Client: The target is an SMI1/KNR4 family protein from Streptomyces, possibly a single domain of it: MDGFELKYGFPPGDNQALLVEDGQRAVAALTDSSPVATDLVTFYRSIHEVVLADVGNGYWIDSVDGVLVMLAEYGPVHVGEDLDGLVIGSDGGGWSYVVATDGTVWRTQTATWDEHDLDLVADDLRLLLELLEHSVTRFIATGEPGFV

The starting minibinder has 94 residues: GREVRAYGYAIDPKTGKIYRGRWEASLDGDTLTITIYDRRRGKETTYDVVIDDLNSANVKRISDDILYVEDDIPDVFSDDPDDRLTVRQRIYLQ

This is the structural model for those sequences.
């Protein structure tokens, strides 16, 4: 992130990944509210949120509180016939990231969440995070949009 | 106009709150139209950026195909008609 301003002439804005202060409490709140993939539990034990507003397409992974607000307001995303998922974040192009209970990661349009096709983005959260890291690295080096 | 890719957000400069909703952009001649949509409230706002003046303080050309736009727009999510949001958008002209 530190190279962004020098290369593109704008401050990086609110780009951060915040470590969680009490991961056990966050995970308990999440698992008490919904079935969740194991990888998502592992993620929120250590990471509070990811905010990369001015890098690549813009990327957000919300805190557990943000996930639970979306869940309470809109319910789970129905990814397939017996497969639900949680909206965990979005990009700057209007796509929400959804982690299904089997660990697969999907993308759907934010504004028409309940009416649109889902795109499989990654087989698991670890791969999504790798794609995100590569997208950030590519953007910092070249200014080109990333893989997600 | 034709649809172009827009990526970005709007931010309330008083609170730091970020609106990440749906972003649609279209280009019609020299006019770039950007729409911000907040799914939680079902509200949207639309504003125009005239790109025929690339020396505008609101527009920075990143490359031949990429613009960065930073502009203040009315905050349609606020009950105060004087509130503003700062829009920060990367536009791929292709």
């Amino acid at each position: 992130m530190d190279g962004f301003e020098l290369k593109y002439g704008f401050p990086p804005g609110d780009n951060q990944a915040l470590l969680v202060e009490d991961g056990q409490r966050a995970v308990a709140a999440l698992t008490d509210s919904s079935p969740v993939a194991t990888d998502l539990v592992t993620f929120y034990r250590s990471i509070h949120e990811v905010v990369l507003a001015d890098v690549g397409n813009g990327y957000w992974i919300d805190s557990v509180d943000g996930v639970l607000v979306m869940l309470a307001e809109y319910g789970p995303v129905h990814v397939g016939e017996d497969l639900d998922g949680l909206v965990i974040g979005s990009d700057g192009g209007g796509w929400s990231y959804v982690v299904a209970t089997d660990g697969t990661v999907w993308r759907t349009q934010t504004a028409t969440w309940d009416e649109h096709d889902l795109d499989l983005v990654a087989d698991d959260l670890r791969l999504l995070l790798e794609l995100l890291e590569h997208s950030v690295t590519r953007f910092i080096a070249t200014g080109e949009p990333g893989f997600v | 106009g034709r649809e172009v890719r827009a990526y970005g957000y709007a931010i309330d400069p008083k609170t730091g709150k970020i609106y990440r909703g749906r972003w649609e952009a279209s280009l019609d001649g020299d006019t770039l139209t950007i729409t911000i949509y907040d799914r939680r409230r079902g509200k949207e706002t639309t504003y125009d950026v005239v790109i025929d003046d690339l020396n505008s303080a609101n527009v920075k050309r990143i490359s031949d195909d990429i613009l960065y736009v930073e502009d203040d727009i009315p905050d349609v999510f606020s009950d105060d008609p004087d509130d503003r949001l700062t829009v920060r958008q990367r536009i791929y002209l292709q």

What is the site like?

Consultant: It includes the target's glycine-rich stretches around Gly56 and Gly92 to Gly94, the acidic Asp54, Asp62 and Glu73, and the aromatic Trp60, Tyr74, Trp113 and Phe139. The starting design has no reliable placement on the target. Structures and outcomes here are computed, not measured, with each substitution's effect inferred from how a model rates the interface.

Client: What does Gly21→Pro do in the binder?

Consultant: It is predicted to boost binding greatly, and becomes the best design so far. The binder now has a defined position, although Pro21, in a loop, only grazes the target's Gly93 and Gly94. Proline restricts the backbone, so it may help by holding the loop in a suitable shape.

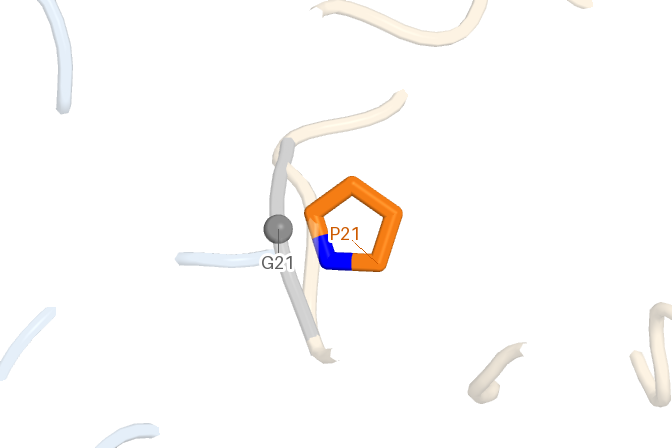
Gly21→Pro, with no target residue near enough to draw; close-ups show the old side chain in gray, the new in orange and target residues in blue. Dashes in these pictures mark polar contacts in a single prediction; some don't hold up in repeat predictions, and the text doesn't count them.

Client: And Pro21→Leu with Arg39→Trp?

Consultant: That pair underperforms in silico and is dropped. Leu21 still only skims the target's glycines. In another binder loop, Arg39 hydrogen-bonds to the target's Thr110 and the backbone of Ala111, whereas Trp39 merely rests against them. Losing either those bonds or proline's rigidity could be responsible.

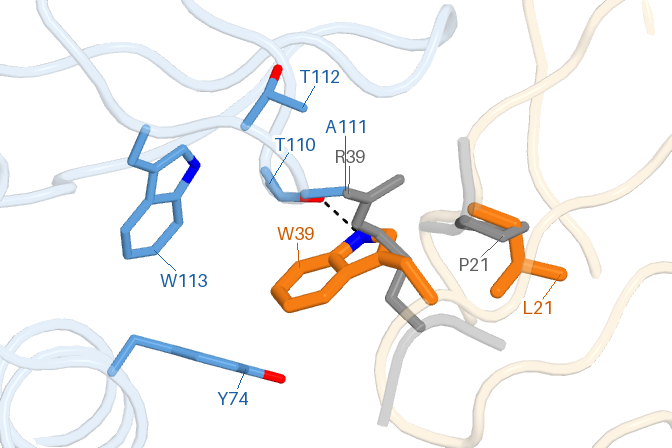
Arg39→Trp and Pro21→Leu, with the target's Tyr74, Thr110, Ala111 and Trp113.

Client: What about Thr33→Ser?

Consultant: It is predicted to be tolerated, with no real change, so Thr33 stays. Neither side chain makes lasting contact with the target from this strand position.

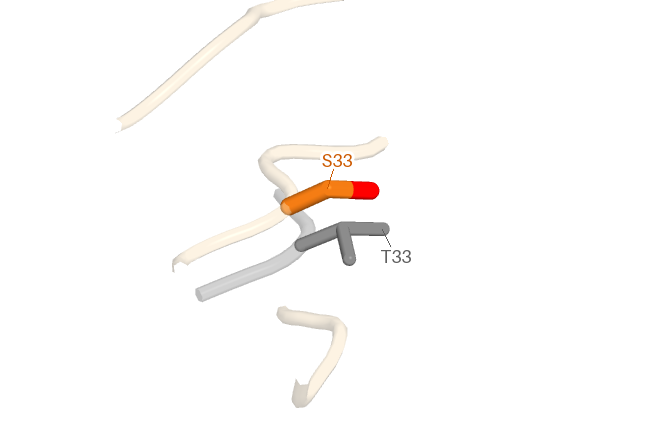
Thr33→Ser, with no target residue close enough to show.

Client: How do Tyr7→Met and Ile66→Val fare together?

Consultant: They are predicted to diminish binding and are not kept. Both sit in binder strands. Met7 lies against the target's Asn57, Gly92 and Gly93, as tyrosine does, but the shorter Val66 loses isoleucine's light touch on Gly143. The binder's Tyr9 also leaves the target's Asp54. Packing may be poorer, though neither substitution can be singled out.

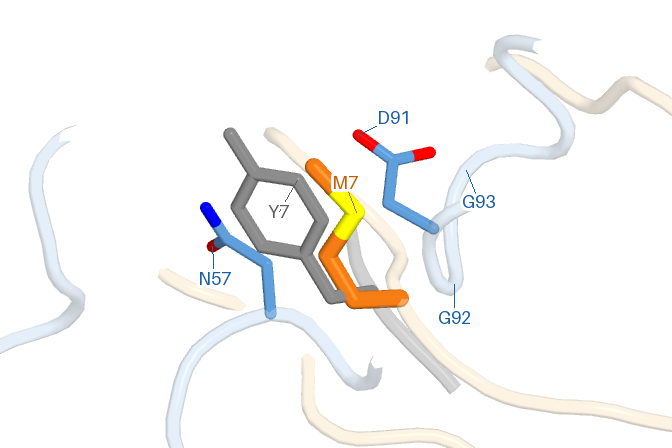
Tyr7→Met beside the target's Asn57, Asp91, Gly92 and Gly93.

Client: And Phe77→Asp?

Consultant: The variant underperforms in silico, so Phe77 remains. This loop position has no stable contact with the target before or after, so contacts don't explain it. Replacing a hydrophobic ring with a charge might unsettle the binder itself.

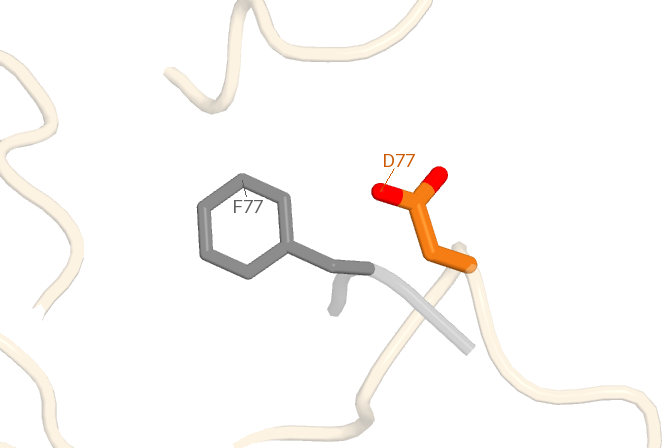
Phe77→Asp, with no target residue within drawing range.

Client: What happens with Arg20→Tyr and Arg90→Phe?

Consultant: The pair is predicted to be severely damaging and is discarded. The binder no longer has a reliable position. Its Arg20, in a loop, lies on the target's Trp60, forms a salt bridge with Asp62 and hydrogen-bonds to Ser90. Its Arg90, on a strand, hydrogen-bonds to the Gly56 backbone and leans on Phe139. Aromatic rings could supply packing, but not arginine's charge or spread of hydrogen-bond donors.

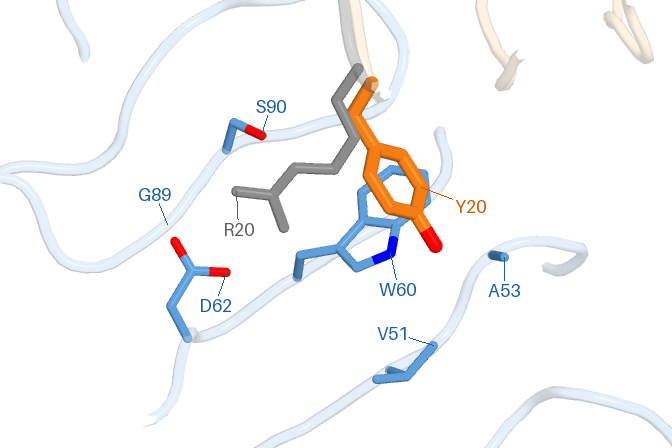
Arg20→Tyr, laid onto the earlier design's pose, with the target's Ala53, Trp60, Asp62 and Ser90.

Client: What about Arg90→Gln alone?

Consultant: It underperforms by a wide margin in silico, and Arg90 stays. Glutamine only brushes the target's Asp54 and Gly56, losing the backbone hydrogen bond and the contact with Phe139. The binder's Tyr9 and Tyr92 lose contacts too. Polarity alone seems insufficient: this spot probably needs arginine's reach and positive charge.

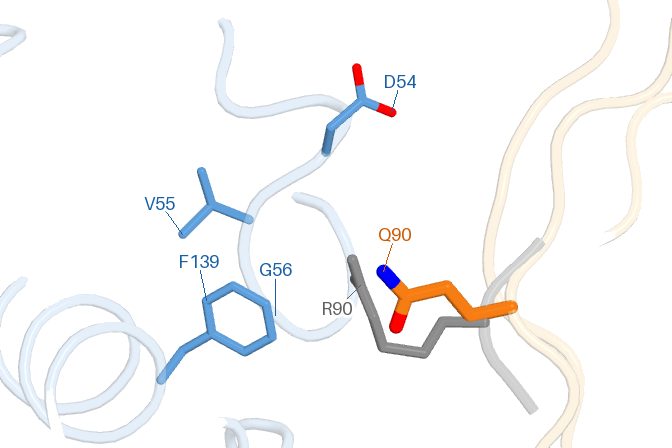
Arg90→Gln with the target's Asp54, Val55, Gly56 and Phe139.

Client: And Arg20→Asn?

Consultant: Predicted binding diminishes sharply, so this is also set aside. The binder's placement becomes uncertain. Asparagine is short and neutral, and presumably cannot lie along the target's Trp60 while reaching Asp62 and Ser90.

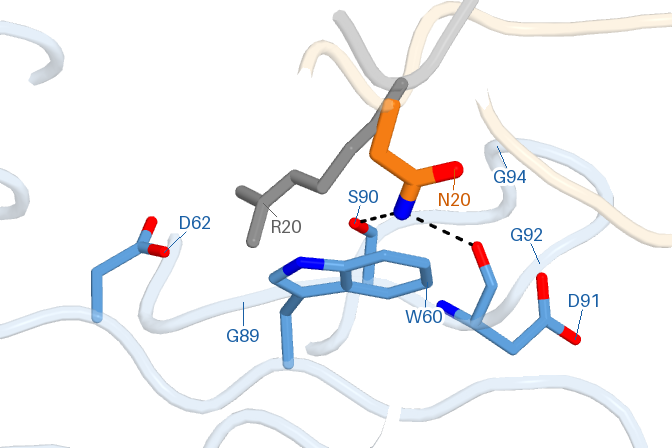
Arg20→Asn with the target's Trp60, Asp62, Ser90 and nearby residues.

Client: How does Tyr7→Leu do?

Consultant: It is predicted to be very damaging, and Tyr7 is retained. With leucine, no dependable complex emerges. The target's Gly92 and Gly93 expose flat backbone beside Asn57, which plausibly suits a flat ring. Flexible methionine keeps those contacts in the earlier trial, whereas branched leucine may fit awkwardly.

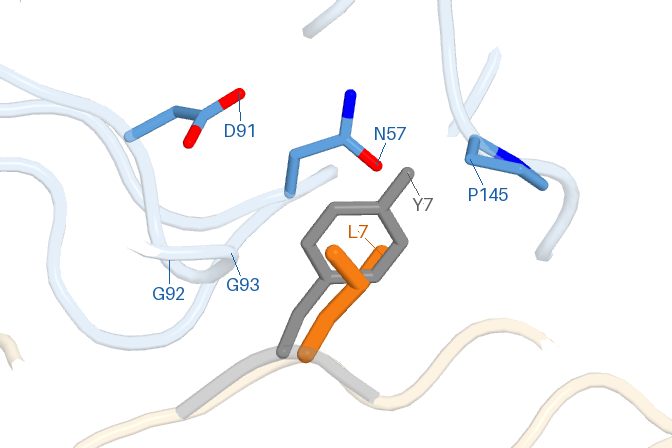
Tyr7→Leu with the target's Asn57, Asp91, Gly92, Gly93 and Pro145.

Client: What comes of Arg5→Gln with Tyr92→Phe?

Consultant: The pair outperforms in silico and becomes the best design so far. Both are on binder strands. Position 5 just grazes the target's Pro145 either way. Tyr92 hydrogen-bonds to the Gly143 backbone and rests on Glu144 and Pro145; Phe92 gives up that bond and settles against Phe139 and Pro145. The binder's Arg90 also gains a hydrogen bond to the target's Ala53 backbone. Better hydrophobic packing is a plausible cause, but the trial doesn't separate the substitutions.

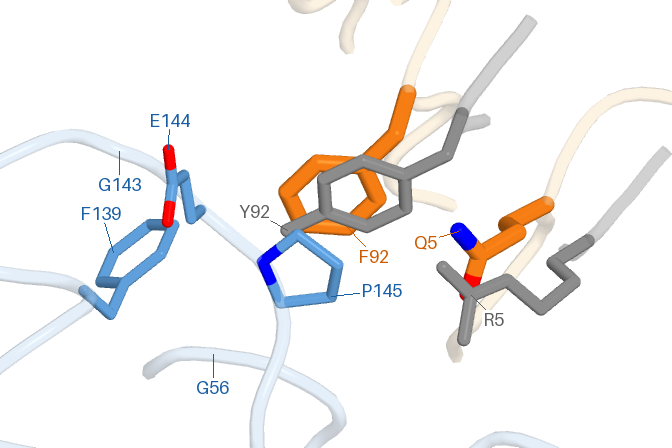
Tyr92→Phe and Arg5→Gln with the target's Phe139, Gly143, Glu144 and Pro145.

Client: And Ile66→Leu with Asp75→Ser?

Consultant: Together they are predicted to be advantageous, and both are carried forward. Ile66 by now sits against the target's Gly143, and Leu66 reaches Phe139 as well. Leucine branches farther from the backbone, which may bring its bulk closer to that ring. Position 75, in a binder loop, stays clear of the target.

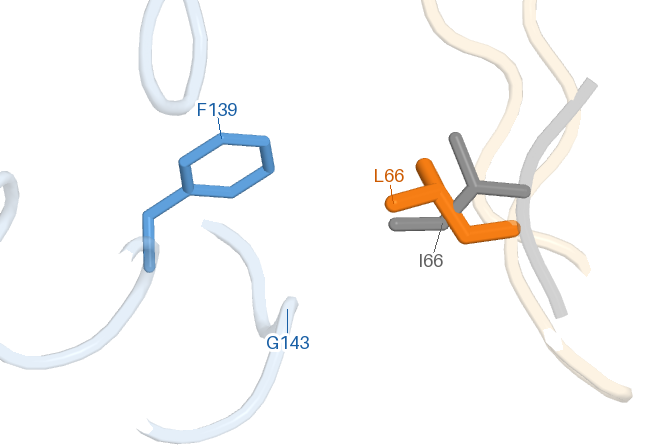
Ile66→Leu beside the target's Phe139 and Gly143.

Client: What about Arg22→Ala and Asp71→Val?

Consultant: They are predicted to diminish binding drastically and are rejected. The binder loses its defined position, which the contacts don't explain. Arg22, in a loop, only skims the target's Gly93, Gly94 and Gln109, and Asp71, on a strand, makes no lasting contact.

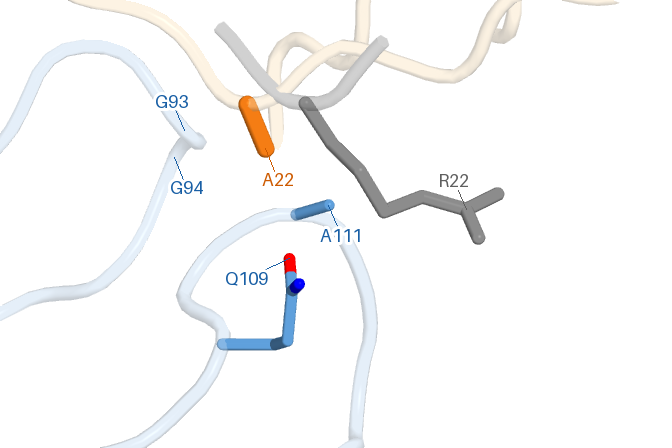
Arg22→Ala with the target's Gly93, Gly94, Gln109 and Ala111.

Client: What does Leu66→Ile do, with Ser75 still present?

Consultant: It underperforms in silico, so Leu66 stays. Isoleucine keeps the target's Gly143 but loses Phe139, and the binder's Phe92 loses a contact with the target's Glu144. This isolates leucine's contribution and suggests that shape matters here, since the two side chains are the same size.

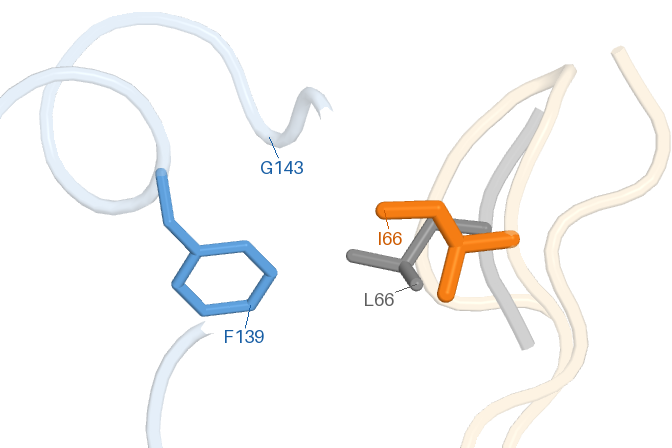
Leu66→Ile next to the target's Phe139 and Gly143.

Client: And Pro21→Gly together with Leu66→Ile?

Consultant: That combination is predicted to be highly damaging and is not adopted. Gly21 still grazes the target, but the binder's nearby Trp23 loses its hydrogen bond to the target's Gly92 backbone and its packing on Gly93. Ile66 loses steady contact altogether. The drop exceeds that for Leu66→Ile alone, supporting the idea that proline holds its neighbours in place.

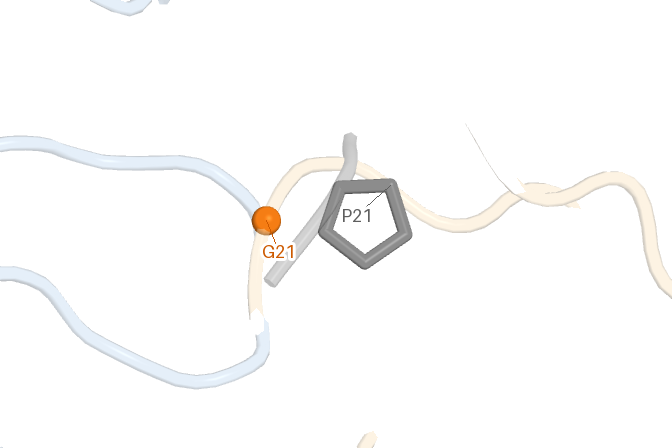
Pro21→Gly, with no target residue near enough to appear.

Client: How about Tyr7→Gln with Arg20→Val?

Consultant: The design underperforms heavily in silico, and neither is kept. No reliable placement remains. Gln7 lacks a ring to cover the target's Asn57, Gly92 and Gly93, while Val20 cannot form the bonds to Asp62 and Ser90. Either loss might suffice, given the earlier single substitutions at these positions.

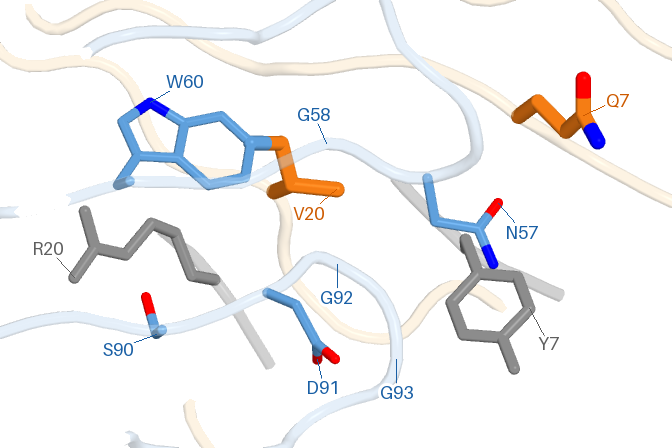
Arg20→Val and Tyr7→Gln with the target's Asn57, Trp60, Ser90, Gly92 and Gly93.

Client: What about Ala6→Ser and Arg40→Met?

Consultant: They are predicted to be tolerated, without a gain, so the best design so far stands. Strand position 6 lightly touches the target's Gly92 and Gly93 either way. Arg40, in a loop, forms a salt bridge with the target's Glu73 and a hydrogen bond to Tyr74; Met40 simply rests on Tyr74. Those polar bonds may be dispensable, or the new packing may compensate.

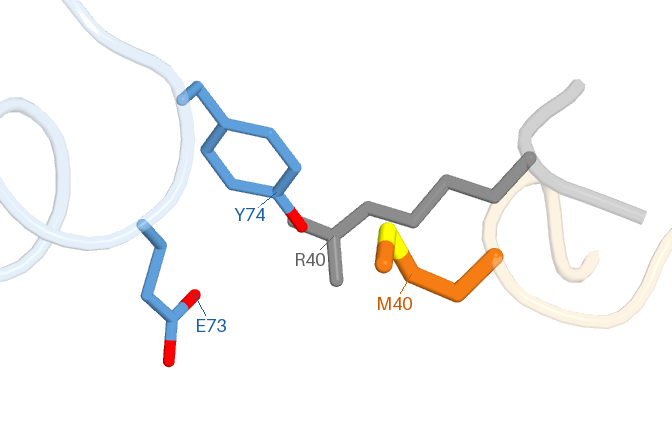
Arg40→Met with the target's Glu73 and Tyr74.

Client: And Arg22→Ala by itself?

Consultant: Predicted binding is essentially unchanged, and Arg22 is left in place. Alanine still brushes the target's Gly93 and Gly94, losing only a faint contact with Gln109. The earlier paired loss therefore points to Asp71→Val, alone or in combination, perhaps through an effect on the binder's fold.

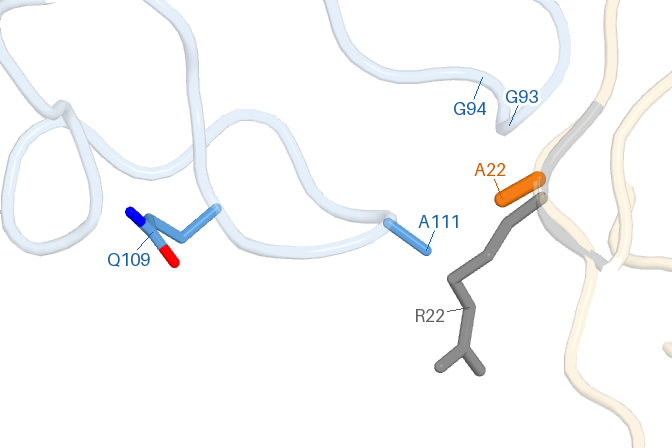
Arg22→Ala alone, near the target's Gly93, Gly94, Gln109 and Ala111.

Client: What is the effect of Ala6→His with Arg39→Lys?

Consultant: The pair is predicted to diminish binding and is dropped. His6, like alanine, only skims the target's Gly92 and Gly93. Arg39 now lies against the target's Trp113, whereas Lys39 moves to Ala111. Arginine's flat guanidinium group may suit that ring better, though histidine's bulk could also contribute.

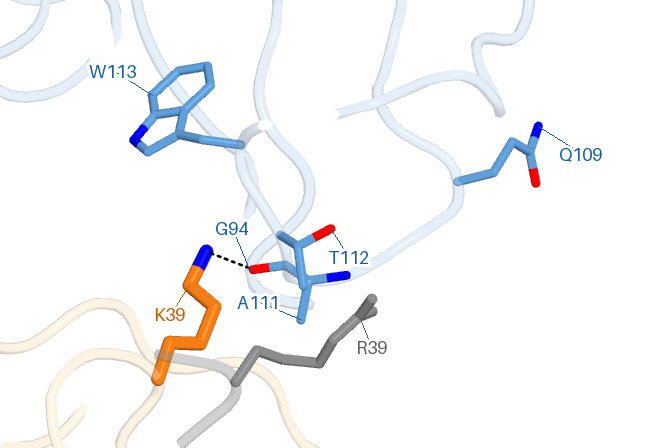
Arg39→Lys with the target's Gln109, Ala111, Thr112 and Trp113.

Client: Which design is best overall?

Consultant: The one carrying Arg5→Gln, Gly21→Pro, Ile66→Leu, Asp75→Ser and Tyr92→Phe. It far outperforms the start in silico and has a confidently predicted interface: GREVQAYGYAIDPKTGKIYRPRWEASLDGDTLTITIYDRRRGKETTYDVVIDDLNSANVKRISDDLLYVEDDIPSVFSDDPDDRLTVRQRIFLQ

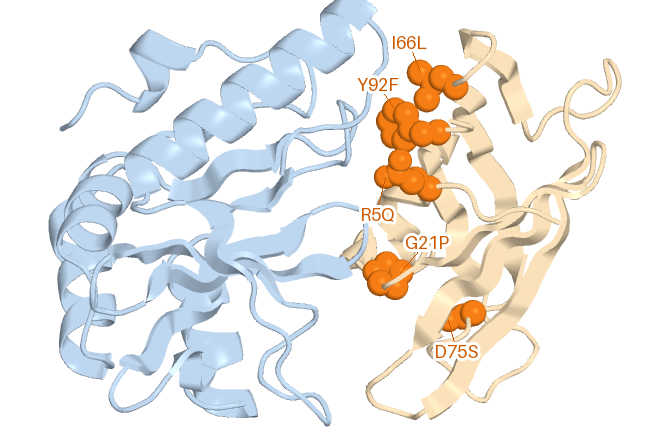
The final complex, with the target pale blue, the binder pale orange and side chains that differ from the start as orange spheres.

Client: So what does this target want from a binder?

Consultant: The predictions favor long, positive side chains beside its acidic and aromatic residues. The binder's Arg20 spans the target's Trp60, Asp62 and Ser90, while Arg90 bonds to the Ala53 and Gly56 backbones, pairs with Asp54 and leans on Phe139.

The target's exposed backbone at Gly92 and Gly93 suits flat rings and hydrogen bonds, supplied by the binder's Tyr7, Gly8 and Trp23, with Pro21 apparently steadying the adjoining loop. The binder's Tyr9 covers the target's Ala53, Asp54 and Trp60, though neither it, Gly8 nor Trp23 is varied here. Around the target's Phe139, the predictions favor well-fitted hydrophobic side chains: Leu66 and, less certainly, Phe92.

They argue against shorter or neutral replacements for Arg20 and Arg90, leucine at 7, glycine at 21 and isoleucine at 66. Replacing Arg39 is unfavorable too, but only tested in pairs. Positions 22, 33 and 40 look more forgiving, while Phe77 and probably Asp71 are best left alone despite lacking steady contact with the target.